The target is a putative ATP-dependent zinc protease domain-containing protein from a Candidatus Woesearchaeota archaeon, and the sequence shown may be just one domain. Its site combines strands, nearby loops and part of a helix, with many lysines and a few acidic residues.

Target sequence: MPSKLNVKKRDVIGIEMPVTIHGLKESKKVKAKIDTGASLSSIDMKLASEVGLSLGNKTKLVKQAHGNTLRPTARVKLTINGETMKTEFTLADRRHLKYKVLIGLNVLKKGGFLIDPLKK

Starting binder, a 126-residue nanobody: DVQLVESGGGLVQAGGSLRVSCAASGRTSSLPAMGWFRQAPGKEREFVAAIKLSSGSTYYADSVKGRFTISRDSAKNTVYLQMNSLKPEDTAVYYCAASETFTRYLVGVTEEYDYWGQGTQVTVSS

Backbone model:
């Protein structure tokens, strides 16, 4: 890996971010929660279907306070903070939750983001 | 898919200049980034330069800053690497690469590039 990229200019993001999810059928922009406690990002099943995400053949064991759950995954192309990446998301039923997309460590590491809880 | 073809390599004296080109063909619409990597004998492939195709923003390894310039044509399917003030240490096979993604933080990471050319040899004699 190059050792001379400008790490001092890492972008700062807040605890919520607009993200665009790009699927085979359409792209949708949503407000996502930034969650440093999640190793993988997560997307609502209905939203995944609406944009036309292709399900992978893999499932991922998700550890939660009340127990573990197997969830299907998909590789998702997304835009966050003006940058485009692809990475694996778990699919979950988030119909009744405020945030249909949760951004976990896998996205945060790819973007090299610093998180400022005071950033609006 | 995307095919990348490099050209313009050759033998040049130290202190001289050389321009290499990379033509992309196939499914090239919406490619966010293209760049150059190089590999000298016995060494790992290393980042040289990249360009974000939508904005024209450029990124360079520290070892080539101020000497090399990456640019693109108006159709955004050809990129160039102008190499000035060449040194024997610049001797390498130069590879063109392209990616379906772009993050500034990972611009120099080889594994982030999806398509690769066959390479063009640049030899700088002392």

Every structure and binding effect described here is predicted by computation, not measured. Numbering is sequential along each chain, with no antibody scheme. All replacements are in the binder, and each candidate is compared with its parent, the best design so far.

At the start, binder CDR3 makes most of the contacts. Its T101, F102 and T103 lie along target strand E83 to K86, while its E100, R104 and E112 form salt bridges with target K86, D11 and K110, respectively.

Q: What does V107M in CDR3 do?

A: It ranks better and becomes the parent. Valine only grazes target L5, whereas the longer methionine rests against target N6. The pose shifts too: binder D62 pairs with target K8, binder E100 switches from target K86 to K77, and binder R104 trades a hydrogen bond to target K9 for one to N6. The gain may reflect this whole rearrangement.

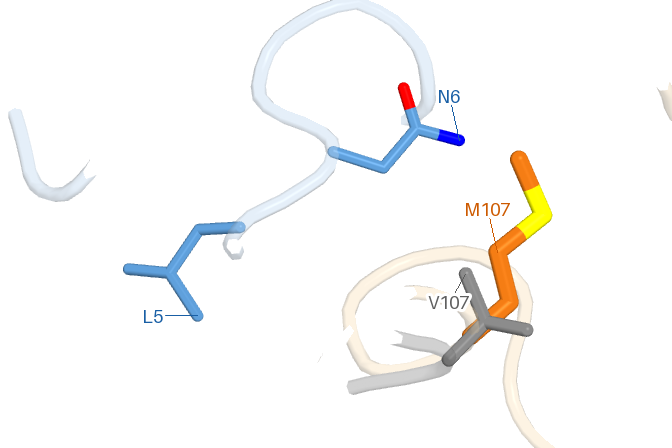
V107M is shown near target L5 and N6, with the old side chain gray, the new one orange and target residues blue. Dashes in these pictures mark polar contacts in a single prediction; the text follows the consensus of the predictions, so the two can differ.

Q: How does E100D in CDR3 fare?

A: Computed binding goes down, so the parent stays. The shorter acid pairs with target K86 instead of K77. Binder D62 loses its salt bridge to target K8, and binder R104 loses its hydrogen bond to target N6 and its salt bridge to E83. In this parent, those losses may outweigh the new pairing.

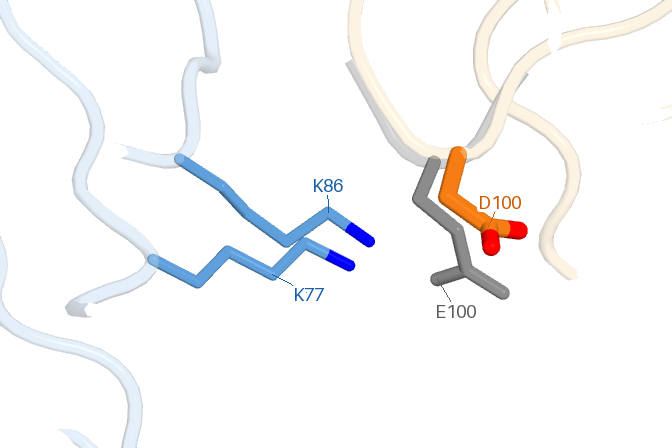
E100D is shown with target K77 and K86.

Q: What happens with T101V and R104K, both in CDR3?

A: The candidate ranks far worse and is dropped. In the parent, T101 sits against target T84, M85 and K86, and R104 pairs with target D11 and E83. Valine removes a hydroxyl, while lysine keeps the charge but lacks arginine's broad hydrogen-bonding group. Either could matter, and the candidate cannot be placed reliably on the target.

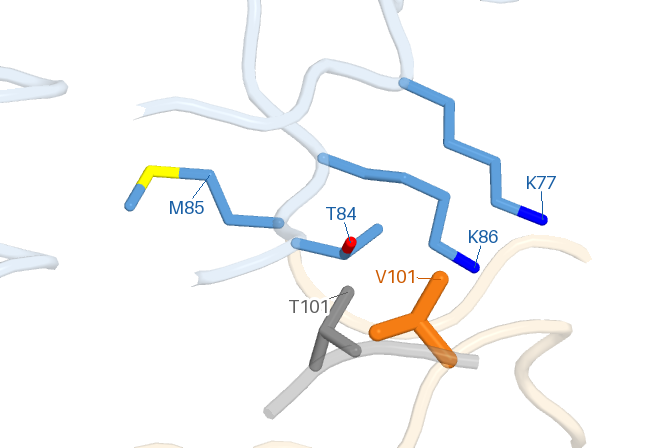
T101V is shown with target K77, T84, M85 and K86.

Q: And R104P with L106T, in the same loop?

A: This pair comes out far behind in the prediction, with no dependable pose. Proline cannot make arginine's salt bridges and constrains a backbone that hydrogen-bonds to target N6 and E83. Threonine offers less nonpolar surface than leucine to target K110. Their effects cannot be separated, and neither is kept.

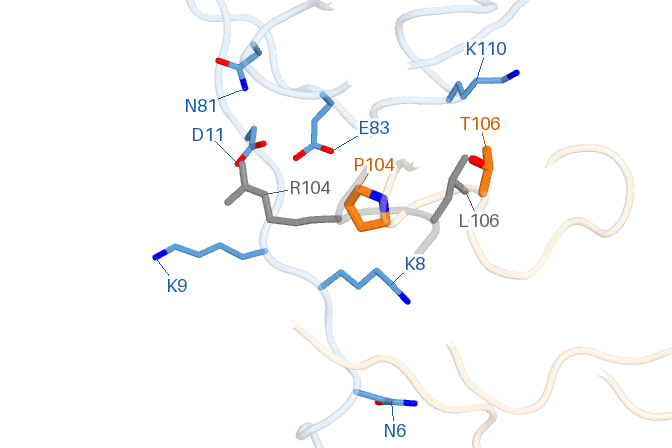
R104P and L106T are shown with target residues including N6, D11, E83 and K110.

Q: What about the CDR3 pair T103W and G108Q?

A: Computed binding falls sharply, and the parent stands. Binder T103 fits against target E83 and M85 and hydrogen-bonds to the target K110 backbone, while binder G108 just brushes target K4. Tryptophan may crowd the site, or glutamine may restrict the loop, but the new pose is too uncertain to tell.

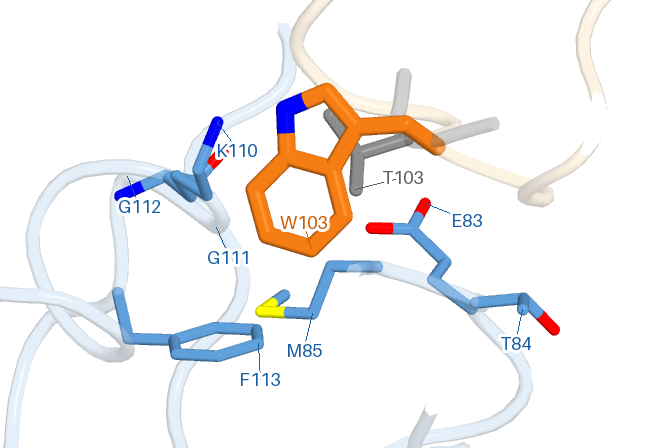
T103W is laid onto the parent's pose near target E83, M85 and K110.

Q: What does P32L in CDR1 change?

A: It is expected to enhance affinity and is carried forward. Leucine settles against target T84, which proline hardly reaches, so better packing is a plausible cause. The pose also moves: binder E100 returns from target K77 to K86, and the links from binder D62 and R104 to target K8 and N6, respectively, disappear.

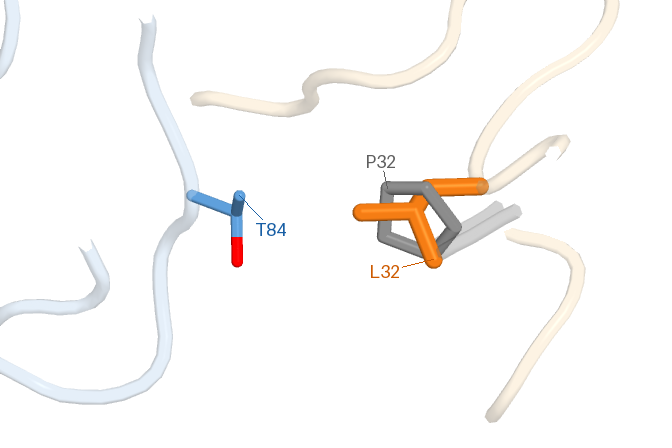
P32L is shown beside target T84.

Q: How does K52R in CDR2 fare alongside the CDR3 reversion M107V?

A: The pair comes out ahead in the prediction, and both are kept. Lysine only skims target G82, whereas arginine hydrogen-bonds to its backbone. Neither residue at binder position 107 holds a lasting contact here. The new hydrogen bond is a possible explanation, though neither replacement is tested alone.

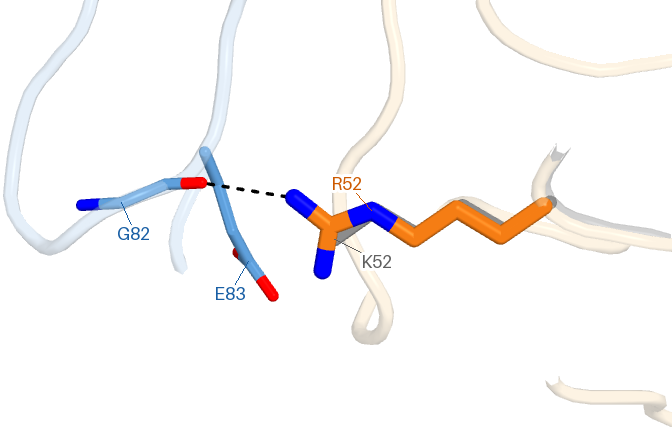
K52R is shown with target G82 and E83.

Q: What follows from F102R and L106Y in CDR3?

A: They are expected to reduce affinity greatly and are set aside. Binder F102 makes a main-chain hydrogen bond with the target T84 backbone, and binder L106 leans on target K110. Arginine adds positive charge near target lysines, and tyrosine adds bulk. Either might disturb the fit, but no reliable pose shows how.

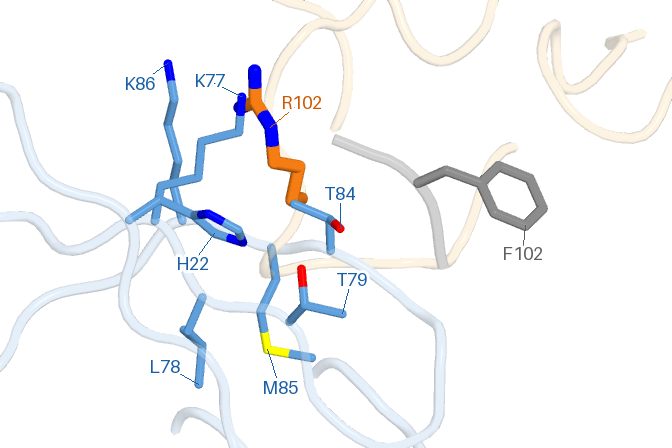
F102R is laid onto the parent's pose near target K77, T84, M85 and K86.

Q: What does R104D do on its own?

A: It ranks far worse, so arginine stays. The modelled complex becomes uncertain, but the chemistry is suggestive: a short acid replaces the long, positive side chain that pairs with target D11 and E83. Attraction probably gives way to repulsion.

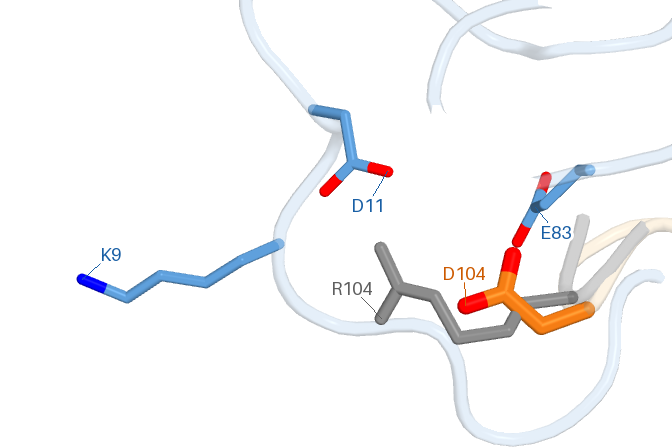
R104D is laid onto the parent's pose beside target K9, D11 and E83.

Q: How about E111F in CDR3?

A: Computed binding drops steeply, and the candidate is discarded. Binder E111 has no persistent target contact, and the candidate has no trustworthy pose, so the contacts do not explain this result.

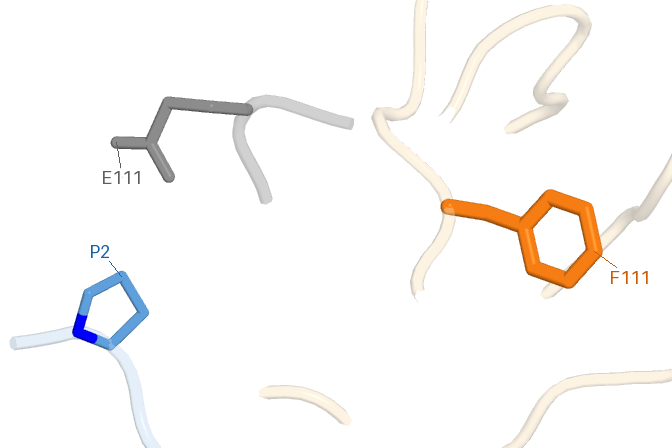
E111F is laid onto the parent's pose near target P2.

Q: What do Y105E and L106T do together in CDR3?

A: They rank worse, leaving the parent in place. Tyrosine lies against target K4, G111 and G112. Glutamate keeps the glycine contacts, touches target K110 and pairs with target K8, while threonine loses most of leucine's contact with K110. Lost packing may outweigh the new salt bridge.

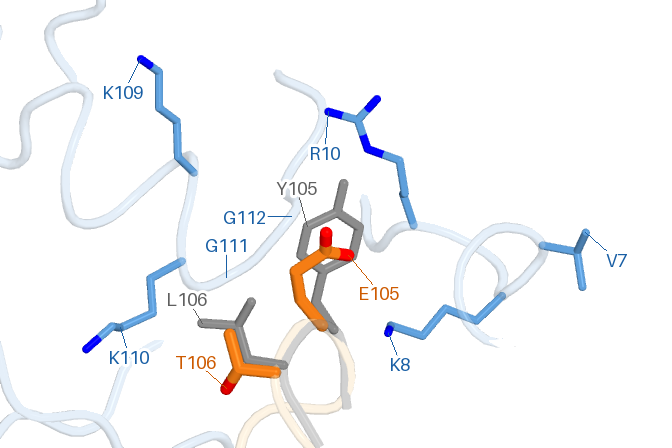
Y105E and L106T are shown with target residues including K8, K110, G111 and G112.

Q: What is the effect of T103I?

A: It comes out behind in the prediction and is not kept. Isoleucine contacts target M85 and K110, but gives up threonine's packing against target E83 and its hydrogen bond to the K110 backbone. This suggests that a small side chain with a hydroxyl suits the spot.

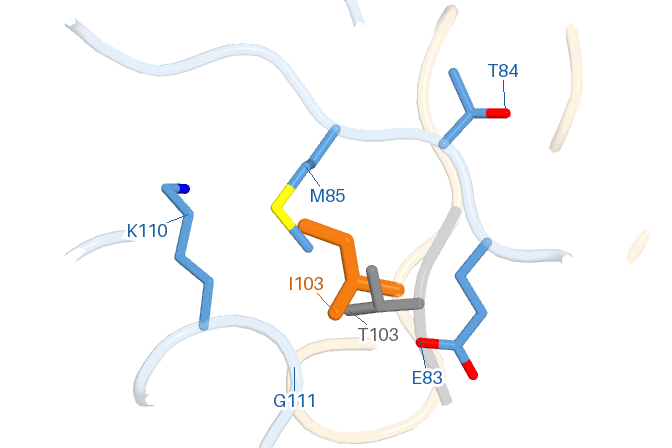
T103I is shown with target residues including E83, M85 and K110.

Q: How does S30I in CDR1 fare with E100D?

A: Computed binding goes up, and this candidate becomes the parent. Serine lightly touches target K77, while isoleucine has no stable contact. Where binder E100 pairs only with target K86, D100 pairs with both K77 and K86 and adds a backbone hydrogen bond to K77. Binder Y105 also gains contact with target V7. E100D alone ranks worse in an earlier parent, so its effect may depend on its surroundings, and S30I may contribute.

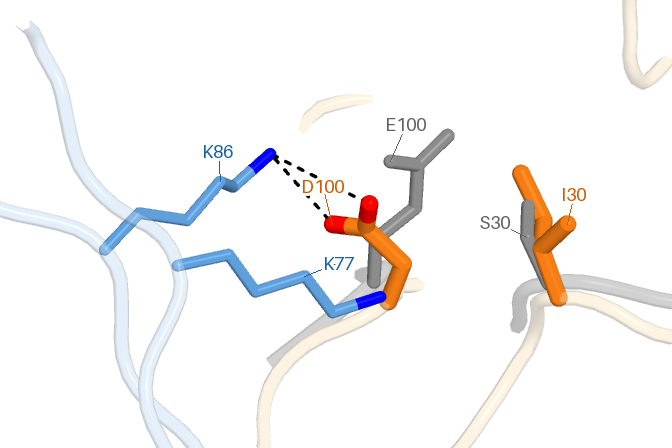
E100D and S30I are shown with target K77 and K86.

Q: What does V107I do?

A: It is expected to reduce affinity, so valine remains. Isoleucine makes fuller contact with target L5, but binder T103 loses its hydrogen bond to the target K110 backbone. The extra local packing seems to carry a cost elsewhere in CDR3.

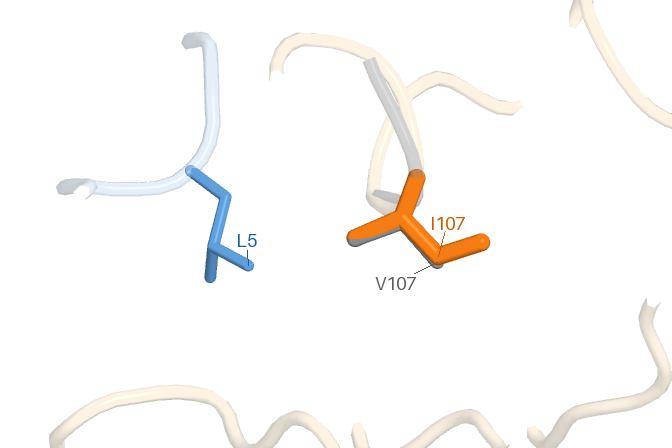
V107I is shown beside target L5.

Q: What happens with R52Y and R104W?

A: The candidate falls far behind in the prediction and is dropped. In the parent, R52 hydrogen-bonds to target G82, and R104 engages target K9, D11 and E83. Both become uncharged aromatics, probably less suited to these polar partners. No credible pose emerges, and either replacement could be responsible.

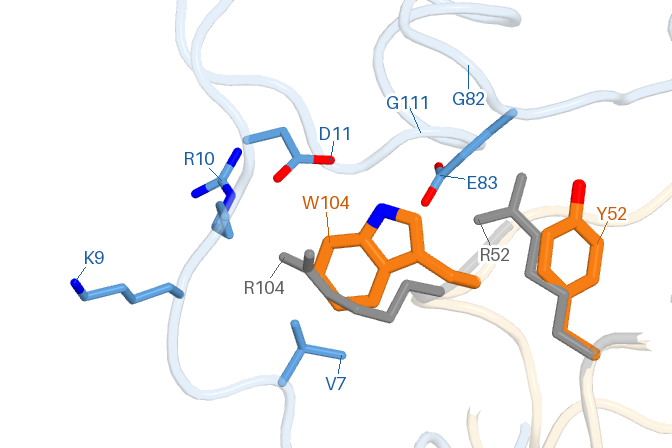
R104W and R52Y are laid onto the parent's pose near target K9, D11, G82 and E83.

The best design carries S30I, P32L, K52R and E100D. It ranks far better than the start, and its interface is predicted with confidence.

Final sequence: DVQLVESGGGLVQAGGSLRVSCAASGRTSILLAMGWFRQAPGKEREFVAAIRLSSGSTYYADSVKGRFTISRDSAKNTVYLQMNSLKPEDTAVYYCAASDTFTRYLVGVTEEYDYWGQGTQVTVSS

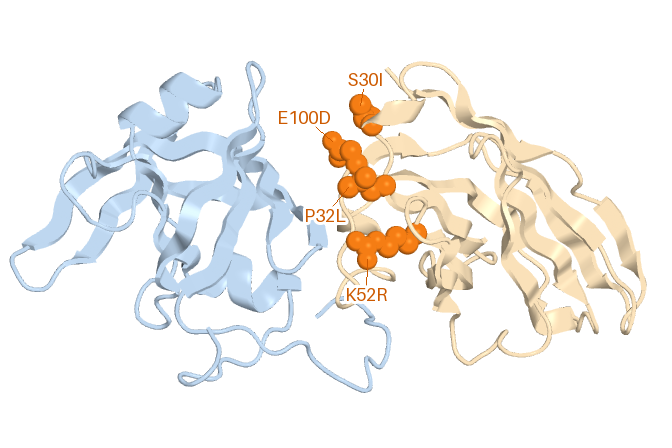
The final complex shows the target in pale blue and the binder in pale orange, with side chains that differ from the start as orange spheres.

The predictions favor a binder whose CDR3 follows target strand E83 to K86, with binder T101 packed against it and binder F102 bonded backbone to backbone with target T84. They favor a small hydroxyl-bearing residue at binder position 103, arginine at 104 facing target D11 and E83, and the packing surfaces of tyrosine at 105 and leucine at 106.

Around this core, binder acids meet target lysines: D100 pairs with K77 and K86, E112 with K110, and D114 with K86. Binder L32 and framework F47 provide nonpolar contact with target T84 and L5, respectively, and binder R52 reaches the target G82 backbone.

The predictions argue against replacing binder R104, enlarging T103 or putting phenylalanine at 111. Replacements at 101, 102, 105, 106 and 108 also fare poorly, though they are tested only in pairs. A new contact is most promising when the polar contacts of the CDR3 core survive alongside it.